The target is DndE, a DNA sulfur modification protein from Methanobrevibacter, and the sequence used here may be just one domain of it. Its site is an exposed loop together with the helices around it, and the binder is a nanobody of 116 residues.

Target sequence: MAEGRRIYFDDEDEEKYNKLKTVKIFEKNKTNIDLFSLALIIGLKSGIRTPLGDSARGRVRESTINSSITKYLMMAIAVEEQGINVLANEDDYFKISEEYAKTGIGLLESKYVSEGSNLLDSMEMELVEFYDNKKIDQEE

Starting nanobody: EVQLVESGGGLVQAGGSLRLSCAASGSKSSIRSVGWYRQAPGKQRVVVASINKKGNTYYSNSVKGRFTISRDNAKNTVYLQMNSLKPEDTAVYYCWLAKKGGTHYWGQGTQVTVSS

Structure prediction before any mutation:
Amino acid sequence: MAEGRRIYFDDEDEEKYNKLKTVKIFEKNKTNIDLFSLALIIGLKSGIRTPLGDSARGRVRESTINSSITKYLMMAIAVEEQGINVLANEDDYFKISEEYAKTGIGLLESKYVSEGSNLLDSMEMELVEFYDNKKIDQEE
Amino acid sequence: EVQLVESGGGLVQAGGSLRLSCAASGSKSSIRSVGWYRQAPGKQRVVVASINKKGNTYYSNSVKGRFTISRDNAKNTVYLQMNSLKPEDTAVYYCWLAKKGGTHYWGQGTQVTVSS
């Protein structure tokens, strides 16, 4: 059976994923799907969707995506943003998440690769801020 | 449909400054974020900076501290203030705008050339 929709990210971001895999706090989350999922949440918190560039390529197979909770996370985010009808177009709910993850992987690299800080404490604070800010992002 | 028009590009000596503008026209409802990519000769487009509706910003590491993105909602315009320019900043700079529904739009690009 042919592979379905993959998760895409740009060549420039491949290095960011690779650098983040070497960060000690990420030892339990060393796969691209794990880091994509973190980047997706961080990007969602930022509220910034960044379109993928011309080098975007499929980097995570559908079989890997389907064996994780990540696909449900992507679907939930897309439904929150566009309503339930988005689920009829798989490419659309992947694109929304890929764009959030584009921003998020850049934020993760920028903040945590060079700092040596307590990443778990920083992420905990960002998750709390995300919850508090979710009320503000409703209908504009 | 949204139309984006960049301006402010040009030639500048290293250490100088430029301000790019991106004026948006057309349907501006449901805008989530706006920003800039750049493409140096022979290279792929890379992200420069982004700003969302709430004013949160993101900068690539290569420009952080030197470039500032801002927006003027009354004029529907996004600005990129570029200070301390280096020859490696030479590129075509593209404005982009992303809507809630995943639709995004690109400008035609404006050339920035930084001489040593």
């Amino acid at each position: 059976m042919a592979e379905g929709r993959r998760i895409y990210f740009d060549d420039e971001d491949e290095e960011k994923y690779n650098k983040l895999k070497t960060v000690k706090i990420f030892e339990k989350n060393k796969t691209n799907i794990d880091l994509f999922s973190l980047a997706l949440i961080i990007g969602l918190k930022s509220g910034i969707r960044t379109p993928l560039g011309d080098s975007a390529r499929g980097r995570v197979r559908e079989s890997t995506i389907n064996s994780s909770i990540t696909k449900y996370l992507m679907m939930a985010i897309a439904v929150e943003e566009q309503g339930i009808n988005v689920l009829a177009n798989e490419d659309d709910y992947f694109k929304i998440s890929e764009e959030y993850a584009k921003t998020g992987i850049g934020l993760l690299e920028s903040k945590y690769v060079s700092e040596g800080s307590n990443l778990l404490d920083s992420m905990e604070m960002e998750l709390v801020e995300f919850y508090d800010n979710k009320k503000i992002d409703q209908e504009e | 449909e949204v139309q984006l028009v960049e301006s402010g590009g040009g030639l500048v000596q290293a250490g100088g400054s430029l301000r790019l503008s991106c004026a948006a026209s057309g349907s501006k409802s449901s805008i989530r974020s706006v920003g800039w990519y750049r493409q140096a000769p022979g290279k792929q487009r890379v992200v420069v900076a982004s700003i969302n509706k709430k004013g949160n910003t993101y900068y690539s590491n290569s420009v952080k501290g030197r470039f500032t993105i801002s927006r003027d909602n009354a004029k529907n315009t996004v600005y990129l203030q570029m200070n301390s320019l280096k020859p490696e900043d030479t590129a075509v700079y593209y404005c982009w705008l992303a809507k809630k529904g995943g639709t995004h739009y690109w400008g035609q690009g404006t050339q920035v050339t930084v001489s040593s």

Residues are numbered sequentially along each chain, not by an antibody scheme. The target loop runs from Gly47 to Ser55, and the starting nanobody meets it with all three CDRs and part of its framework. Each mutant carries one substitution and is compared with the reference, the best design up to that point. All structures and binding changes here are computed predictions, and none has been checked by experiment.

## Arginine at position 50

What happens when a small CDR2 residue becomes long and charged? S50R replaces the binder's Ser50, which only grazes the target's Ile48 and Thr50. The substitution is predicted to be very harmful. The mutant cannot be placed reliably on the target, perhaps because there is too little room for arginine beside the loop.

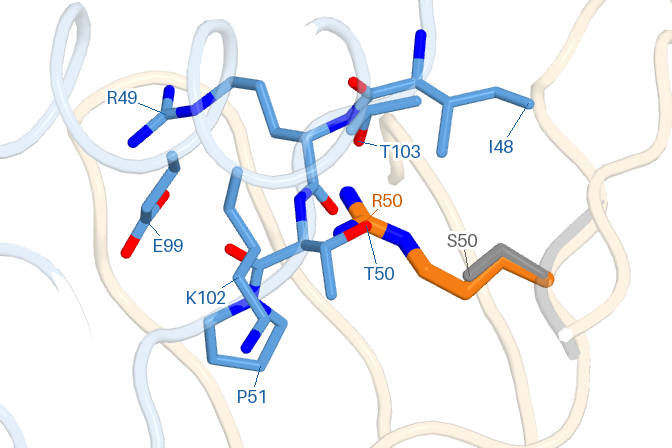
S50R overlaid on the reference pose, with the old side chain in gray, the new one in orange and target residues, including Ile48 and Thr50, in blue. Only one of the repeated predictions is pictured each time, with dashes for its possible hydrogen bonds; the text counts only contacts that most of the models share.

## Tryptophan at position 52

How does an aromatic ring fare against the loop? N52W replaces the CDR2 residue Asn52, which hydrogen bonds to the backbone of target Ser46 and rests against Gly47 and Ile48. The result is a large predicted loss, and no dependable model of the complex emerges. Tryptophan probably cannot reproduce the close polar fit of a small amide.

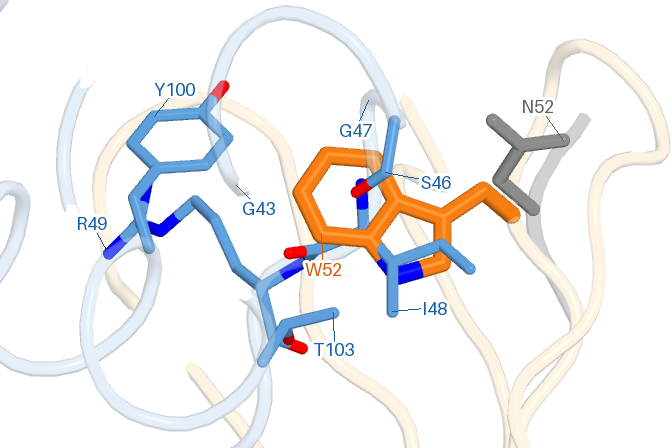
N52W overlaid on the reference pose, near target Ser46, Gly47 and Ile48.

## Aspartate at position 58

What does an acid do in place of a ring? Y58D removes the CDR2 tyrosine that lies against Gly106 and Leu107 on a target helix. This is predicted to destabilize the complex severely, leaving its arrangement uncertain. A glycine leaves a flat patch on a helix that a ring can cover, whereas a short, charged aspartate is likely a poor partner for that nonpolar surface.

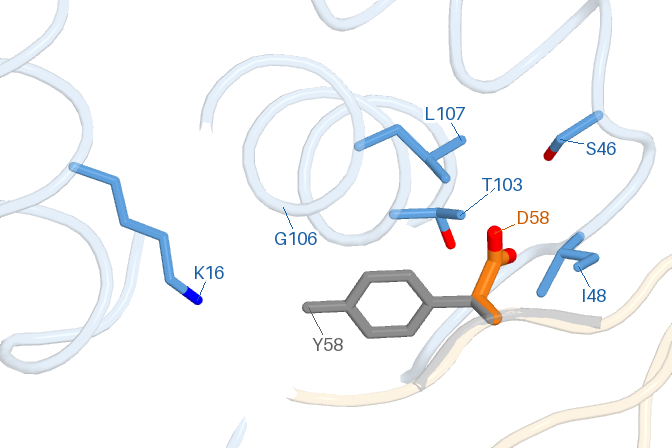
Y58D overlaid on the reference pose, near target Gly106 and Leu107.

## Isoleucine at position 50

Does an uncharged side chain behave differently here? S50I puts a branched hydrocarbon where the binder's serine brushes target Ile48 and Thr50. It too is predicted to be very harmful, with no clear binding mode. Since arginine and isoleucine share little except being larger than serine, limited space is the simplest explanation.

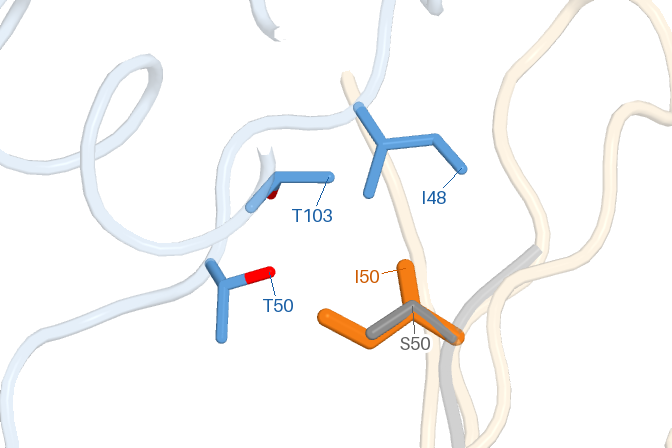
S50I overlaid on the reference pose, beside target Ile48, Thr50 and Thr103.

## Proline at position 101

What follows from stiffening CDR3? G101P replaces the binder's Gly101, which makes only faint contact with target Arg49 and Gln82. A large loss is predicted, and the nanobody's placement becomes unreliable. Glycine can adopt backbone angles closed to proline, and it has a backbone NH that proline lacks. Either could matter this near Arg49.

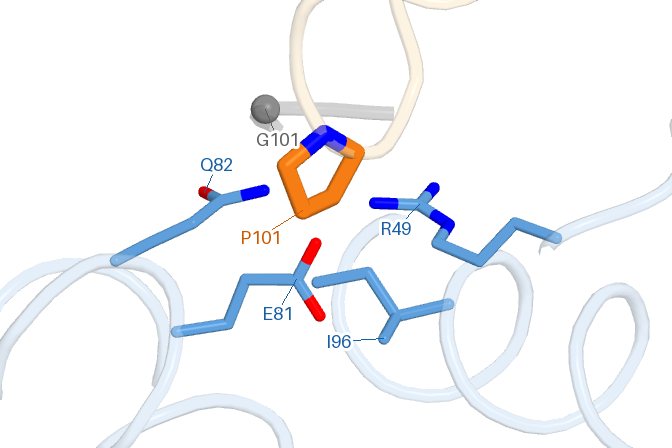
G101P overlaid on the reference pose, near target Arg49 and Gln82.

## Arginine at position 33

How does a longer hydrogen bond donor do in CDR1? S33R replaces the binder's Ser33, whose hydroxyl bonds to the backbone of target Arg49. The substitution is predicted to be harmful. No trustworthy pose is found, but arginine probably overshoots a bond that serine makes at short range.

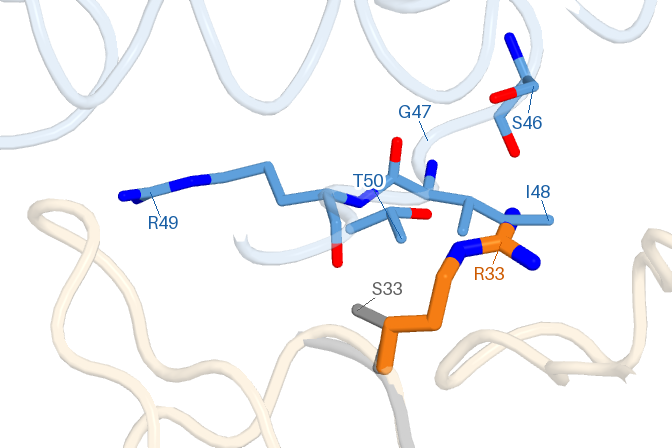
S33R overlaid on the reference pose, beside target Ile48, Arg49 and Thr50.

## Valine at position 54

What about a residue at the fringe of the site? K54V replaces the CDR2 residue Lys54, which has no consistent contact with the target. The change is predicted to be harmless, though no real improvement. Valine touches target Ile136, while the binder's Lys100 loses its hydrogen bond to the backbone of target Glu81. These may offset each other, or both may matter little. The starting design remains the reference.

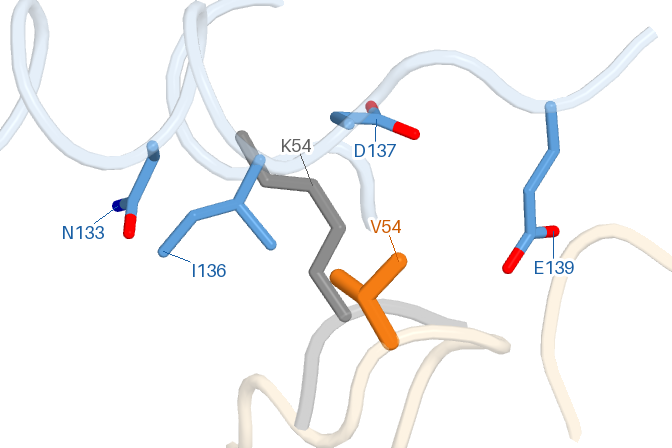
K54V, with target Asn133, Ile136 and Asp137.

## Histidine at position 56

Can a polar ring stand in for an amide? N56H replaces the CDR2 residue Asn56, which hydrogen bonds to the backbone of target Ser46 and leans on Ile48. The predicted loss is large, and the mutant has no well-defined placement. Histidine can form hydrogen bonds too, so its greater size and different geometry are the likely trouble.

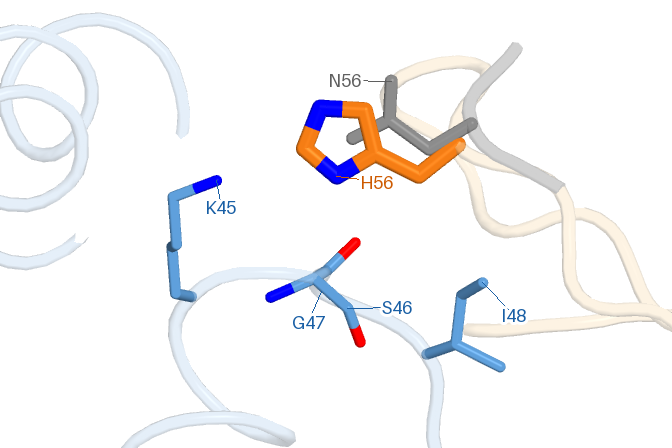
N56H overlaid on the reference pose, near target Ser46 and Ile48.

## Proline at position 102

How does proline fare one step further along CDR3? G102P replaces the binder's Gly102, which skims target Arg49, Gln82 and Glu99. This is predicted to stabilize the complex, and the mutant becomes the reference.

The proline ring settles against Asp92 and Lys95 on a target helix. The backbones of the binder's Lys99 and Gly101 now hydrogen bond to target Arg49, and framework Arg45 gains a salt bridge with target Asp54. Proline may hold CDR3 in a shape that presents its backbone to Arg49. The contrast with G101P shows how differently adjacent glycines can respond.

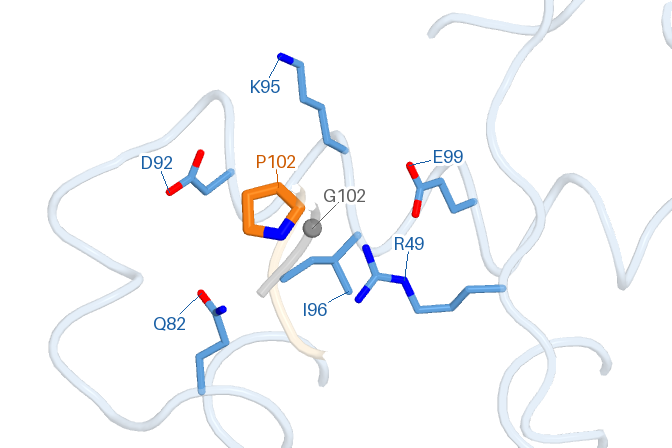
G102P, with target Arg49, Asp92 and Lys95.

## Phenylalanine at position 54

What does a larger nonpolar group do at the fringe? K54F replaces the binder's lysine, which in the current reference just reaches target Asn133 and Ile136. Predicted binding is essentially unchanged, so lysine stays. The ring finds no lasting contact, and together with K54V this suggests that the position contributes little.

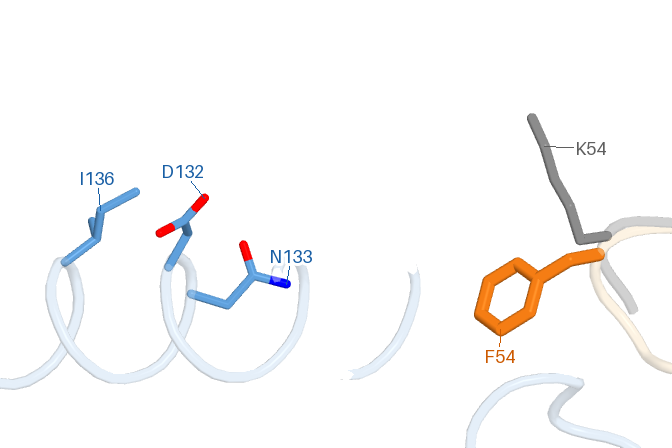
K54F, with target Asp132, Asn133 and Ile136.

## Glutamine at position 32

What comes of trading a charge for a neutral amide? R32Q replaces the CDR1 residue Arg32, which lies against target Glu81 and forms a salt bridge with it. The outcome is a predicted gain, and this mutant, which also carries G102P, is the new reference.

Glutamine hydrogen bonds to the backbone of target Gly47 and Arg49 and to Tyr100, and it nestles against Arg49. An amide both donates and accepts hydrogen bonds, which suits an exposed backbone. These bonds seem to be worth more than the salt bridge they replace.

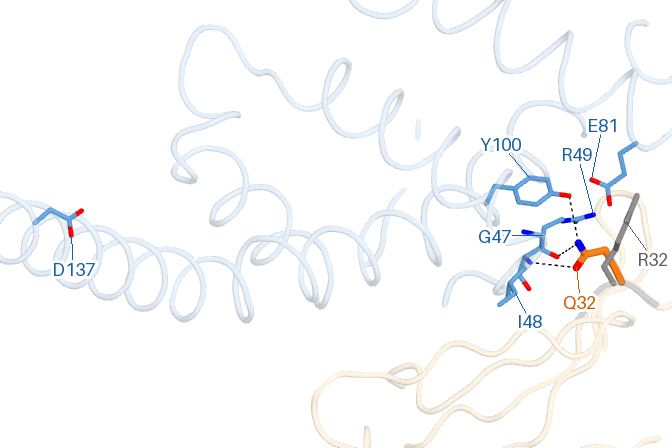
R32Q, with target Gly47, Arg49, Glu81 and Tyr100.

## Arginine at position 52

How does a flexible, positive side chain do here? N52R replaces the binder's Asn52, which now hydrogen bonds to the backbone of target Gly47 and sits against Gly47 and Ile48. It is predicted to destabilize the complex greatly. The binding mode is left unresolved, and arginine is plausibly too long to bond where asparagine does.

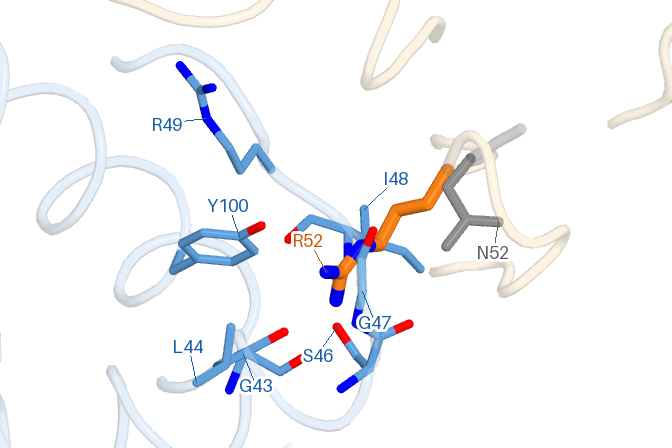
N52R overlaid on the reference pose, near target Ser46, Gly47 and Ile48.

## Aspartate at position 52

What if the shape stays and only the chemistry changes? N52D turns the binder's amide, bonded to the backbone of target Gly47 and touching Ile48, into a carboxylate. The prediction is a large loss.

Aspartate still touches Ile48 but loses the hydrogen bond, and the binder's Gln32 loses its hold on target Gly47 and Arg49. The binder's Ser33, Tyr37 and Trp96 pick up contacts along the loop, apparently without compensating. A carboxylate cannot donate to a backbone carbonyl, which suggests that the right size is not enough here.

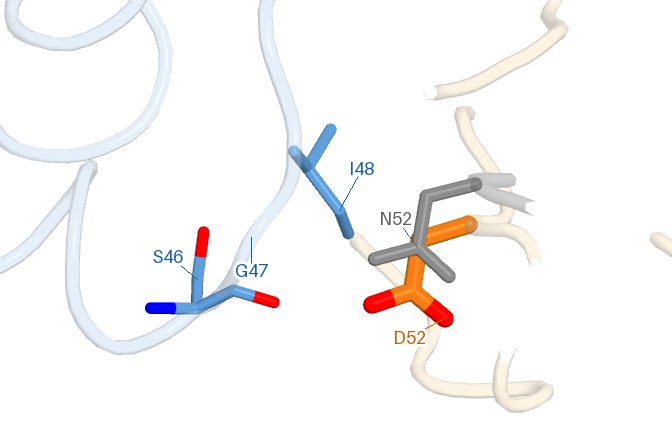
N52D, with target Ser46, Gly47 and Ile48.

## Alanine at position 57

What does trimming a side chain do? T57A shortens the CDR2 residue Thr57, which is only in marginal contact with target Ile48. The substitution is predicted to be neutral and is not kept. Alanine makes the same faint contact, so threonine's extra atoms probably do little at the interface.

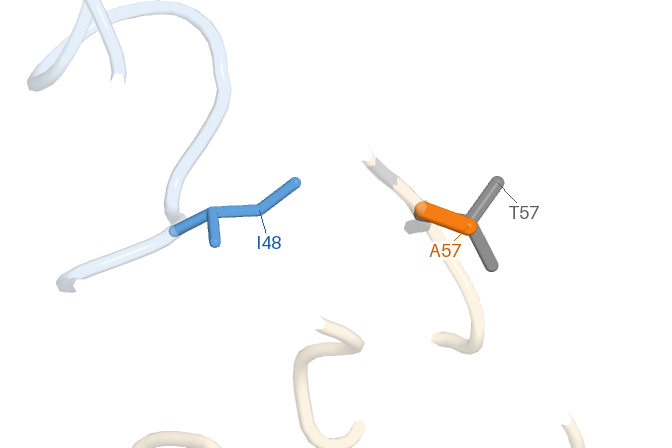
T57A, beside target Ile48.

## Aspartate at position 104

How does an acid fare in CDR3? H104D replaces the binder's His104, which rests on target Pro51 and hydrogen bonds to Glu99. It is predicted to be helpful, and it joins G102P and R32Q in the reference.

Aspartate keeps the Pro51 contact but gives up the hydrogen bond and sits close to the like charge of Glu99, which would normally be unfavorable. Elsewhere, framework Lys64 gains a hydrogen bond to target Ser110. The contacts do not readily explain the gain.

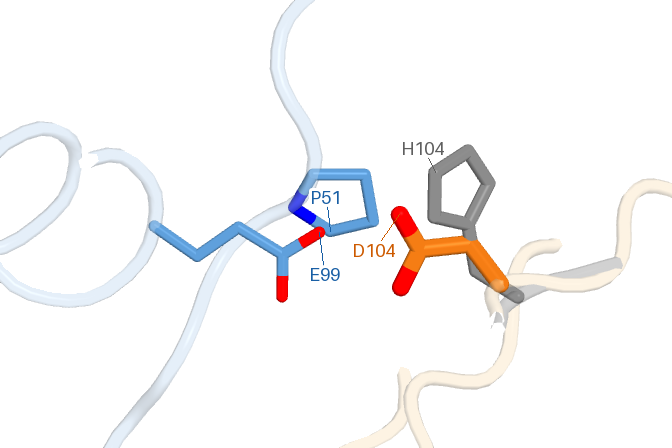
H104D, with target Pro51 and Glu99.

## Phenylalanine at position 33

Can nonpolar contact substitute for a hydrogen bond? S33F removes the CDR1 hydroxyl that bonds to the backbone of target Arg49. A large loss is predicted. The ring lies against target Ile48 and Arg49, but serine's bond is gone, and the neighboring Gln32 loses its contacts with target Gly47 and Arg49. As with S33R, a bulky side chain seems to keep CDR1 from closing on the loop.

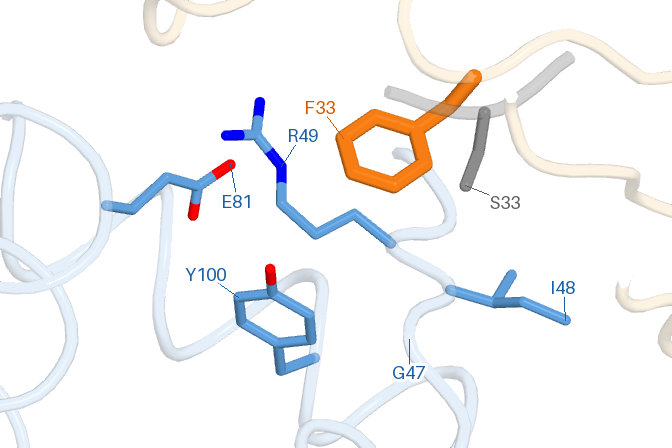
S33F, with target Gly47, Ile48 and Arg49.

## Leucine at position 52

What does a nonpolar residue of similar size do? N52L replaces the binder's asparagine, which in this reference bonds to the backbone of target Ser46 and Gly47 and touches Ile48. This is predicted to be very harmful, and no convincing complex is modelled. Leucine offers no side-chain hydrogen bonds. Taken with the tryptophan, arginine and aspartate mutants, this suggests that the position needs both compactness and a donor.

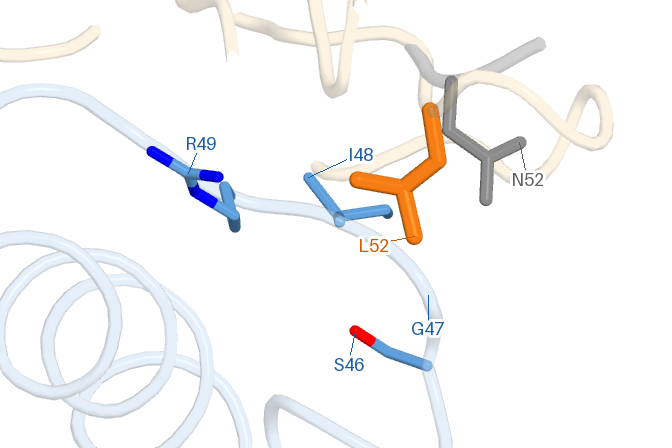
N52L overlaid on the reference pose, near target Ser46, Gly47 and Ile48.

## What the target wants

The best design combines R32Q, G102P and H104D. It shows a large predicted gain over the start, and its interface is modelled with confidence.

Best design: EVQLVESGGGLVQAGGSLRLSCAASGSKSSIQSVGWYRQAPGKQRVVVASINKKGNTYYSNSVKGRFTISRDNAKNTVYLQMNSLKPEDTAVYYCWLAKKGPTDYWGQGTQVTVSS

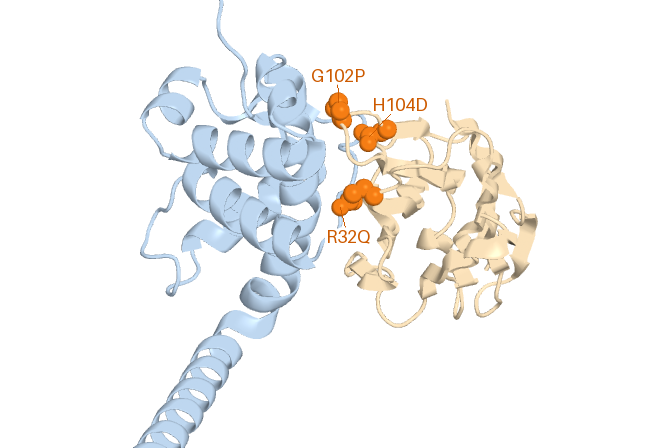
The whole final complex, with the target in pale blue, the binder in pale orange and the side chains that differ from the start as orange spheres.

Above all, the predictions favor compact polar side chains that hydrogen bond to the target's backbone from Ser46 to Arg49. In the binder these are Gln32, Ser33, Asn52 and Asn56. They also favor a small residue at binder position 50, where serine ends up bonded to target Thr50, and a ring at 58 to cover target Thr103, Gly106 and Leu107.

In CDR3, the favored arrangement is glycine at 101 and proline at 102, with the backbone from Lys99 to Gly101 bonding to target Arg49. Aspartate is preferred to histidine at 104, for unclear reasons. The binder's Tyr37, Trp96 and Trp106 surround target Pro51 in the model, though no mutant tests them, and binder positions 54 and 57 appear tolerant.

The predictions argue against added bulk at binder positions 33, 50, 52 and 56, against losing the amide at 52 or exchanging the ring at 58 for an acid, and against proline at 101. Along the target loop, they reward short, well-aimed hydrogen bonds over larger side chains.